# Antibody variants against an Aeromonas DUF4376 protein

The target is a DUF4376 domain-containing protein from Aeromonas.

Target sequence: MSIDWSKMRTPADLATEQAMADYEAWKVERQARVDALVVEVDGMTFDGNEISTRRMADMIAGADDLADTTEWTLADNGVSVVTIRQLKAALRLATEARTAIWNDGRPAKSFQS

Starting antibody Fv, with heavy (H:) and light (L:) chains each numbered sequentially: VH: QVQLQESGPGLVKPSETLSLTCTVSGFSLIAYGHHWVRQAPGKGLEWLGVIYGRTDTYYNTPFTSRLTISVDTSKNQFSLKLSSVTAADTAVYYCARPDRKGDMHWGQGTLVTVSS VL: EIVLTQSPDFQSVTPKEKVTITCRASQSVNKNLHWYQQKPDQSPKLLIKHASKLASGIPSRFSGSGSGTDFTLTINSLEAEDAATYYCQQVFGSPYTFGQGTKLEIK

In silico complex, binder last:
């Protein structure tokens, strides 16, 4: 392998690369927190990740009444009978918590063109 | 460790509004439901309502026209307002919310007396 | 509204005995039922969540069972500090409701 001297990195290039790496590390860490997010409704622990909240939204949209029920897999992988009201509460809590996770410690965007 | 404390006036005149605040320490209000429950002297527990997030409220049926539950995330507080009170609203008022394991934690309670 | 009826209303019990308290719901609440203990001049304390799950820090002599409409709180080998009023609560349907309470006294 040969060294390409036309690709010599400057101190400004190195600073930009570090800022991009910091931003990527922050994204990975926050995504892990979102993936592991749980919320508590009525003594039940619901998964609050993006996949679970989409499923909650779909179930709620298809329901006629807050008292309607469905089986739901909880964060401990136990299946429980839950009401649409309970799913709406879980969705609200998860949505607000996800927003707070993504707003926490967001790096400066000076490297984004 | 979740700690809750109710605060507000202990005496309210009939027809006025009962106003209480619960201060939560140890945990954020985010991701948890926050409840109000009361207990008339010598009587059982009566659930009043809950707030999920900033705006998702459910109230016990007799209170739907008189009760407002709200949150102030900047102060880590949630509040109860009960309008048009009568002597029947005399009770110990509790705030409660779950911890991360789903175990409910309760404040110490505050007695509110409705009397002329 | 889902009505919870506890039985008995009152029981005087000797230490070390097994005590059972029942809670019957007017319609199915699945497993969405909690048990609370309340001592005089104190806040309620969660004992059992979701019909049968012991809350943190609660002694193992307490247990819960049931699903649907019939639920039982059991205290194995009653201790003097267990003298209290016990409430069931359903959290399946809004409004949430409590049973009328069961007062336990120690002989």
């Amino acid at each position: 392998m040969s060294i390409d001297w036309s690709k010599m990195r400057t101190p400004a290039d190195l600073a930009t690369e570090q800022a991009m790496a910091d931003y990527e590390a922050w994204k990975v860490e926050r995504q892990a927190r979102v993936d592991a997010l749980v919320v508590e409704v009525d003594g039940m622990t619901f998964d609050g990740n993006e996949i679970s909240t989409r499923r909650m939204a779909d179930m709620i949209a298809g329901a006629d009444d807050l008292a309607d029920t469905t089986e739901w897999t909880l964060a401990d992988n136990g299946v429980s009978v839950v009401t649409i009201r309970q799913l709406k509460a879980a969705l609200r809590l998860a949505t607000e918590a996800r927003t707070a996770i993504w707003n926490d410690g967001r790096p400066a965007k000076s490297f984004q063109s | 460790q979740v700690q809750l404390q109710e605060s507000g006036p202990g005496l309210v005149k009939p027809s006025e509004t009962l106003s209480l605040t619960c201060t939560v320490s140890g945990f954020s209000l985010i991701a948890y439901g926050h409840h109000w429950v009361r207990q008339a002297p010598g009587k059982g527990l009566e659930w009043l309502g809950v707030i999920y997030g900033r705006t998702d409220t459910y109230y016990n049926t007799p209170f739907t026209s008189r009760l407002t539950i709200s949150v102030d995330t900047s102060k880590n507080q949630f509040s109860l307002k009960l309008s048009s009170v009568t002597a029947a609203d005399t009770a110990v008022y509790y705030c409660a919310r779950p911890d991360r394991k789903g175990d409910m934690h309760w404040g110490q309670g505050t007695l509110v007396t409705v009397s002329s | 509204e889902i009505v919870l009826t506890q039985s008995p209303d009152f029981q005087s019990v000797t230490p070390k005995e097994k005590v059972t308290i029942t809670c019957r719901a007017s319609q199915s609440v699945n497993k969405n039922l909690h048990w609370y203990q309340q001592k005089p001049d104190q806040s309620p304390k969660l004992l059992i969540k979701h019909a049968s799950k012991l809350a943190s820090g609660i002694p193992s002599r307490f247990s819960g069972s049931g699903s649907g409409t019939d639920f039982t709180l059991t205290i194995n080998s009653l201790e003097a500090e267990d003298a209290a009023t016990y409430y069931c609560q359903q959290v399946f349907g809004s409004p949430y409701t409590f049973g009328q309470g069961t007062k336990l006294e120690i002989k």

Nothing here is measured in an assay; all structures and effects on binding are a model's predictions.

## H:Gly53Arg

H:Gly53 grazes the target's Arg92, Leu93 and Glu96, so what happens if it becomes arginine? The mutant is predicted to bind far worse than the starting design, which remains the incumbent. No reliable pose emerges; perhaps a long side chain has no room so near the target helix.

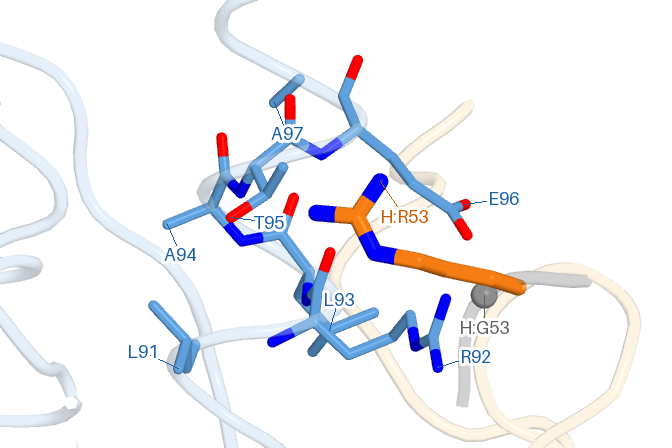
H:Gly53Arg overlaid on the starting pose near target Arg92, Leu93 and Glu96, with the old residue gray, the new orange and the target blue. These views use one predicted model apiece and draw its polar contacts as dashes; a bond that most other predictions lack is treated as absent in the text.

## H:Tyr52Leu/H:Tyr58Asp

H:Tyr52 rests against target Val41, Ala89 and Leu93 and hydrogen-bonds to Asp42, while H:Tyr58 lies against target Arg85. How do leucine and aspartate compare? The pair is predicted to be very damaging, and the complex is uncertain. Losing both aromatic surfaces may be responsible, but their shares cannot be separated.

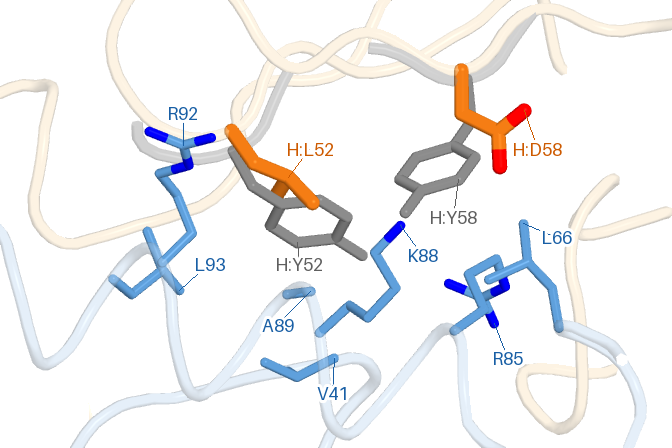
H:Tyr52Leu/H:Tyr58Asp overlaid on the starting pose near target Val41, Arg85, Ala89 and Leu93.

## H:Ala31Arg

H:Ala31 only brushes target Val39, Glu40, Leu93 and Ala97. What does arginine's longer reach do? Predicted affinity is lower. Without a dependable pose, the contacts cannot explain why arginine fares poorly in this background.

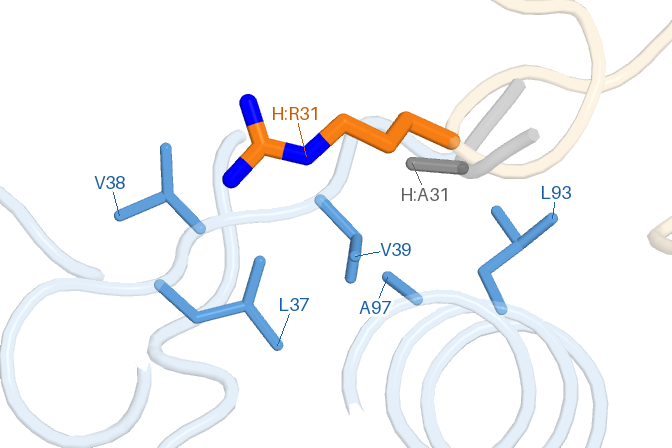
H:Ala31Arg beside target Leu37, Val39, Leu93 and Ala97.

## H:Tyr58Glu

What if H:Tyr58, which leans on target Arg85, becomes a negatively charged glutamate? The replacement is predicted to be harmful, and the model cannot place the antibody with confidence. Possibly the broad ring offers arginine a packing surface that an opposite charge cannot make up for.

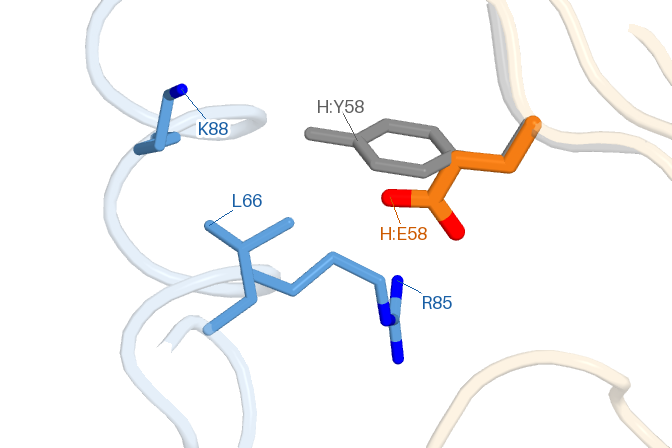
H:Tyr58Glu overlaid on the starting pose near target Leu66, Arg85 and Lys88.

## H:Tyr52Arg

H:Tyr52 meets both the target's acidic Asp42 and its nonpolar Val41, Ala89 and Leu93. How does arginine fare here? Predicted affinity is much lower, and no pose is convincing. Arginine could pair with the acid but probably covers the nonpolar patch poorly.

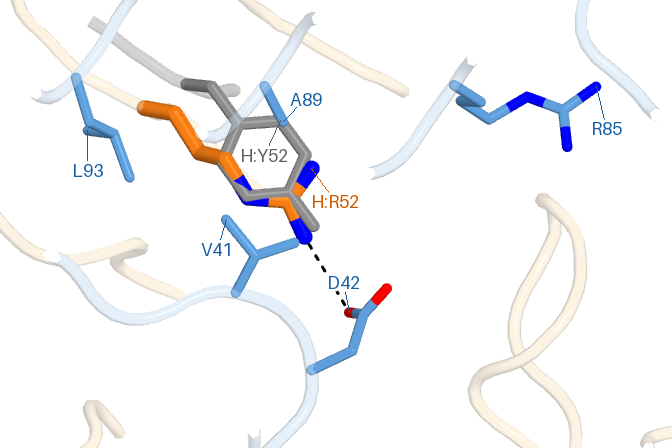
H:Tyr52Arg among target Val41, Asp42, Ala89 and Leu93.

## H:Ala31Met/H:Pro98Tyr

H:Ala31 makes only glancing contacts, and H:Pro98 scarcely reaches target Glu40. What follows when they become methionine and tyrosine? This mutant is predicted to bind far better and becomes the incumbent.

H:Met31 settles against target Leu37, Val39 and Ala97, while H:Tyr98 covers target Glu40, Asp42 and Gly43. The backbones of H:Met31 and H:Gly33 hydrogen-bond to that of target Glu40, and H:Asp56 gains a salt bridge to target Arg92, although L:His50 and L:Val91 lose some contacts. Together, the larger side chains seem to fill space and seat the heavy chain along the target strand; neither can take sole credit.

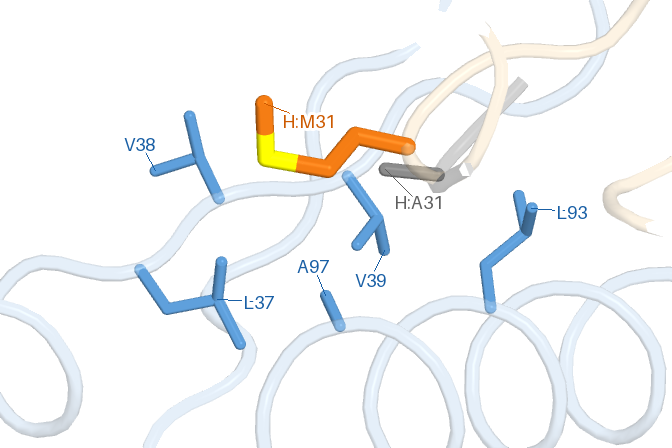
H:Ala31Met beside target Leu37, Val39 and Ala97.

## H:Tyr98Leu/H:Asp99Gly

H:Tyr98 now lies over target Glu40, Asp42 and Gly43, and H:Asp99 skims target Glu40 and Thr45. What comes of leucine and glycine in their places? The pair is predicted to be very harmful, leaving no trustworthy pose. Leucine may lack the needed flat surface, glycine may loosen the loop, or both.

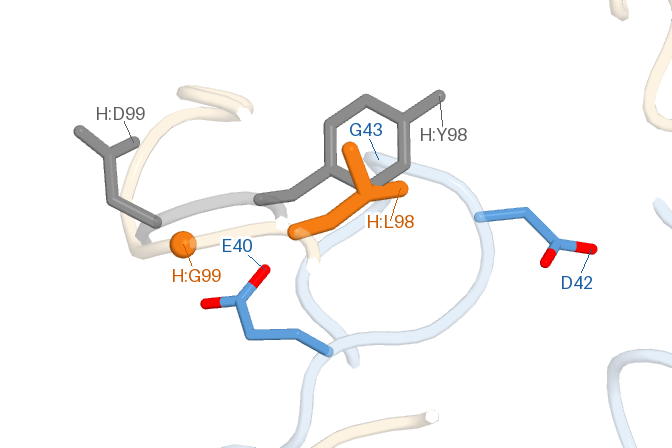
H:Tyr98Leu/H:Asp99Gly near target Glu40, Asp42 and Gly43.

## H:Tyr52Arg/H:Tyr58His

H:Tyr52 still joins target Asp42 and the nonpolar patch, and H:Tyr58 still touches target Arg85. How does this incumbent respond to arginine and histidine there? The mutant is predicted to bind worse.

H:Arg52 forms a salt bridge with target Asp42 but lacks tyrosine's packing, and H:His58 finds no lasting partner. Light-chain contacts with target Val81 and Thr69 also disappear. The charge pair apparently does not repay the lost packing.

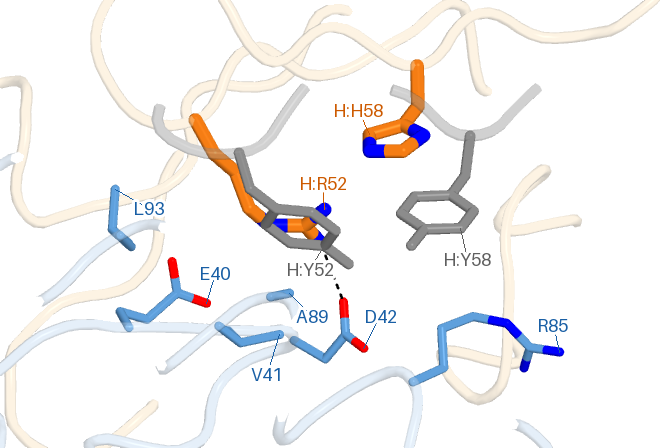
H:Tyr52Arg/H:Tyr58His with target Val41, Asp42, Arg85 and Leu93.

## H:Tyr98Pro/H:Arg100Glu

H:Tyr98 covers target Glu40, Asp42 and Gly43, and the backbone of H:Arg100 hydrogen-bonds to target Thr45. What if the first returns to proline and the second becomes glutamate? Predicted affinity is far lower.

H:Pro98 reaches only target Glu40, and H:Glu100 holds no steady contact. H:Met31, though unchanged, loses target Leu37, Val39 and its backbone bond to Glu40. Despite gains elsewhere, the grip on the strand appears loosened, suggesting that these heavy-chain loops support each other.

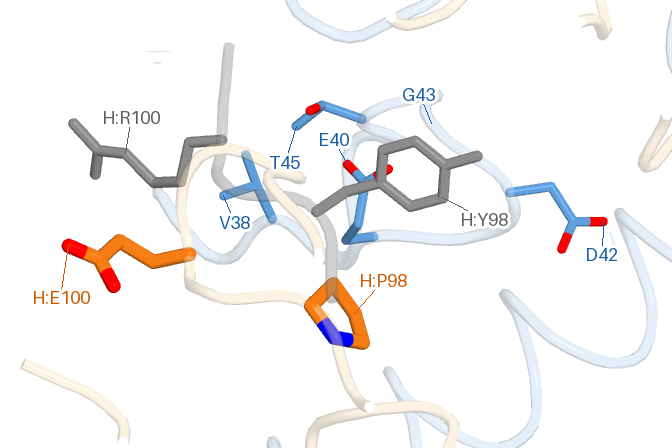
H:Tyr98Pro/H:Arg100Glu near target Glu40, Asp42, Gly43 and Thr45.

## H:Met31Arg/H:Arg54Ser

H:Met31 sits against target Leu37, Val39 and Ala97, and H:Arg54 bonds to target Glu96 through its backbone. What do arginine and serine bring? The pair is predicted to be advantageous, giving a new incumbent.

H:Arg31 keeps methionine's contacts, presumably packing with its hydrocarbon stem. H:Ser54 adds a side-chain hydrogen bond to target Glu96, and H:Asp56 switches its salt bridge from target Arg92 to Lys88. Serine's bond may contribute, but its effect is not isolated. Given the earlier H:Ala31Arg result, arginine's value here seems to depend on its surroundings.

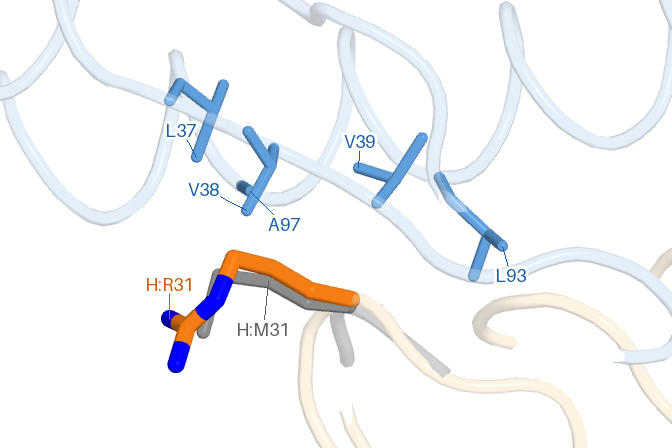
H:Met31Arg beside target Leu37, Val38, Val39 and Ala97.

## L:Asn32Gln

L:Asn32 hydrogen-bonds to the backbone of target Val81. What difference does glutamine's extra methylene make? It is predicted to be helpful, and the mutant takes over as incumbent.

L:Gln32 keeps that bond and adds one to target Gln86, probably because its amide reaches farther. L:His50, L:Val91 and L:Phe92 also gain contacts with target Met44, Asp42 and Arg85, respectively.

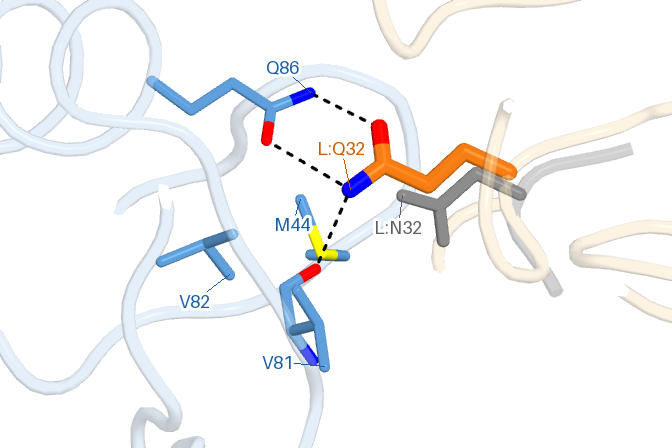
L:Asn32Gln with target Met44, Val81, Val82 and Gln86.

## H:Tyr52Phe/L:Tyr96His

Both tyrosines hydrogen-bond to target Asp42; L:Tyr96 also bonds to target Arg85 and packs against both residues. How do phenylalanine and histidine perform? Together they are predicted to be severely damaging, and the pose is unresolved. Removing both hydroxyls may leave the target's carboxylate short of partners, though neither replacement is tested alone.

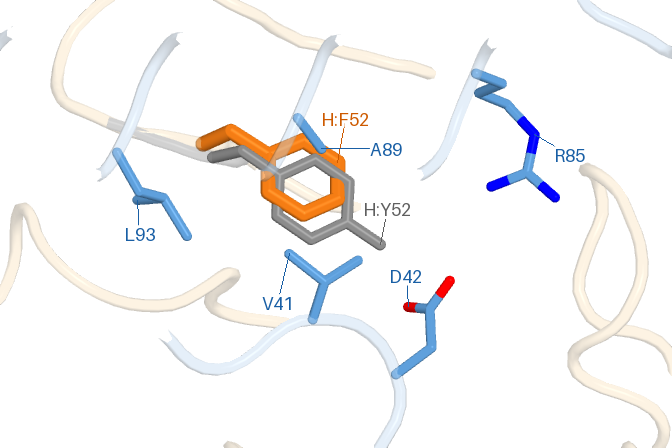
H:Tyr52Phe overlaid on the incumbent's pose near target Val41, Asp42, Ala89 and Leu93.

## L:Ser94Asp

L:Ser94 touches target Arg85, so what does aspartate's negative charge do there? It is predicted to be harmless, with binding about level, and the incumbent stays. A salt bridge to target Arg85 forms, while the backbone bond from L:Phe92 to that residue vanishes. This trade, along with the cost of stripping water from charges, may cancel any benefit.

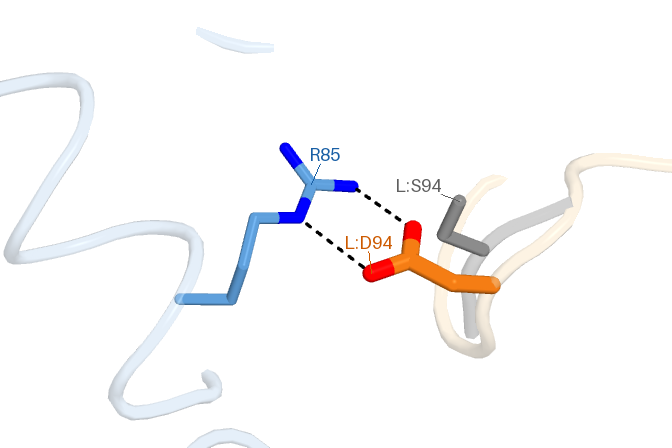
L:Ser94Asp beside target Arg85.

## H:Tyr52Trp

What if H:Tyr52, set among target Val41, Asp42, Ala89 and Leu93, grows into tryptophan? The mutant is predicted to bind much worse and has no well-defined pose. The double ring may be too bulky, and it cannot present a hydrogen-bond donor where tyrosine does.

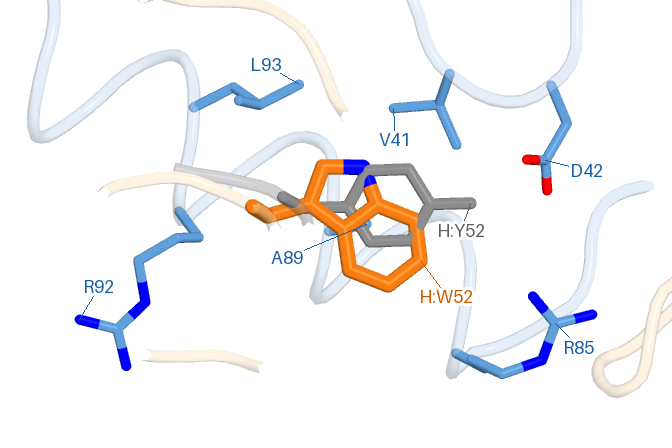
H:Tyr52Trp overlaid on the incumbent's pose near target Val41, Asp42, Ala89 and Leu93.

## H:Tyr52Leu

And what if leucine alone replaces H:Tyr52 against those same target residues? Predicted affinity is lower. The antibody docks differently, with H:Leu52 against target Glu71 and Val79. Nonpolar character alone seems insufficient to hold the original arrangement.

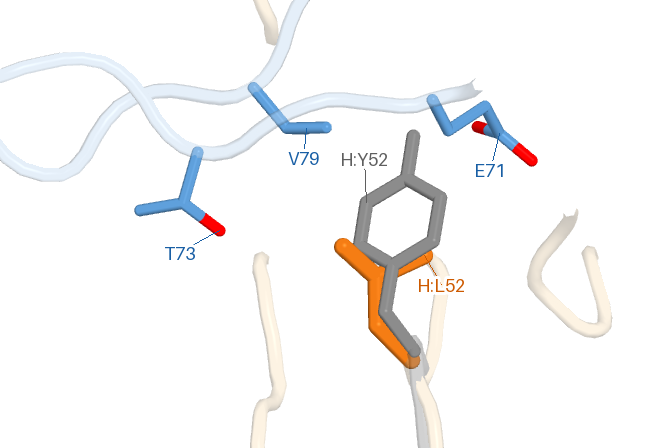
H:Tyr52Leu near target Glu71, Thr73 and Val79, with the incumbent overlaid on the mutant's pose.

## H:Ser54Arg/L:Phe92His

H:Ser54 hydrogen-bonds to target Glu96, while L:Phe92 rests on target Thr69 and Thr83 and bonds through its backbone to Arg85. Where do arginine and histidine lead? The combination is predicted to be harmful.

H:Arg54 keeps the backbone bond to target Glu96 but trades the side-chain bond for packing. L:His92 retains only target Thr83, and L:Ser94 loses target Arg85. Either replacement could account for the decline.

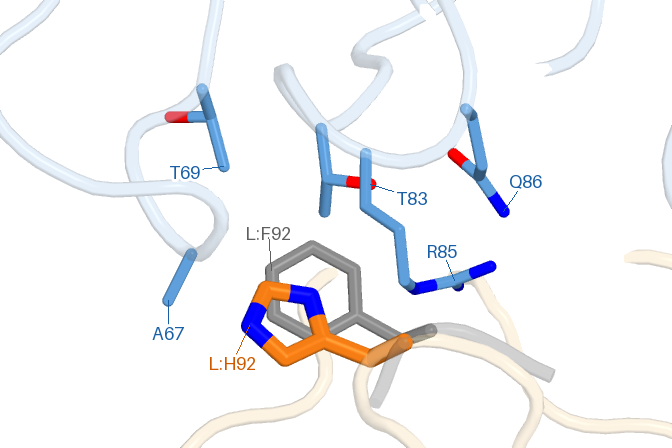
L:Phe92His with target Thr69, Thr83 and Arg85.

## L:Tyr96Phe

L:Tyr96 packs against and hydrogen-bonds to target Asp42 and Arg85. What happens with phenylalanine, which lacks the hydroxyl? The replacement is predicted to be tolerated, with essentially unchanged binding, and is not carried forward.

The ring still lies against target Arg85, which gains hydrogen bonds from H:Tyr52 and the backbone of L:Val91. These neighbors appear to compensate for the missing hydroxyl.

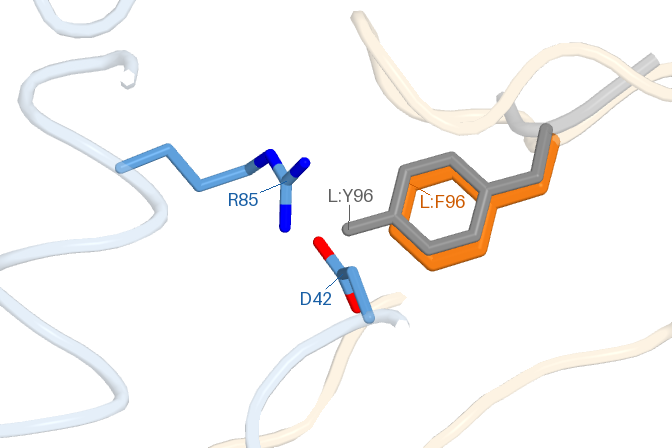
L:Tyr96Phe beside target Asp42 and Arg85.

## The resulting design

The best design of the series carries H:Ala31Arg/H:Arg54Ser/H:Pro98Tyr/L:Asn32Gln and is predicted to bind far better than the start.

Its sequence: VH: QVQLQESGPGLVKPSETLSLTCTVSGFSLIRYGHHWVRQAPGKGLEWLGVIYGSTDTYYNTPFTSRLTISVDTSKNQFSLKLSSVTAADTAVYYCARYDRKGDMHWGQGTLVTVSS VL: EIVLTQSPDFQSVTPKEKVTITCRASQSVNKQLHWYQQKPDQSPKLLIKHASKLASGIPSRFSGSGSGTDFTLTINSLEAEDAATYYCQQVFGSPYTFGQGTKLEIK

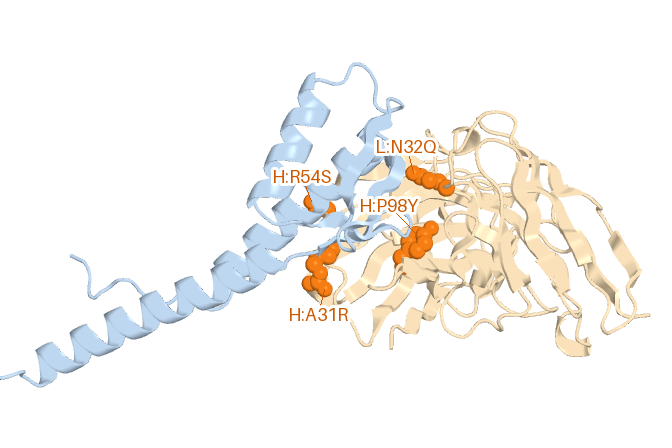
The whole final complex, with the target pale blue, the antibody pale orange and side chains that differ from the start as orange spheres.

## What does this target want from a binder?

Along the target strand around Glu40, the predictions favor backbone hydrogen bonding supported by a long side chain at H:31 together with tyrosine at H:98. Methionine or arginine can cover target Leu37, Val39 and Ala97, although arginine is favored only in designs that also have H:Tyr98 and H:Ser54.

At H:52 they favor tyrosine, whose ring meets target Val41, Ala89 and Leu93 while its hydroxyl reaches Asp42. Along the target helix, they favor glutamine at L:32 for Gln86, and aromatic rings at H:58 and L:96 for Arg85, with the L:96 hydroxyl optional. Serine at H:54 for target Glu96 and phenylalanine at L:92 for target Thr69 and Thr83 are supported only by paired replacements.

The predictions argue against arginine in place of H:Gly53, an acid at H:58, and leucine, arginine or tryptophan at H:52. They also caution against trading aromatic packing for charge: a new salt bridge does not by itself mean higher predicted affinity.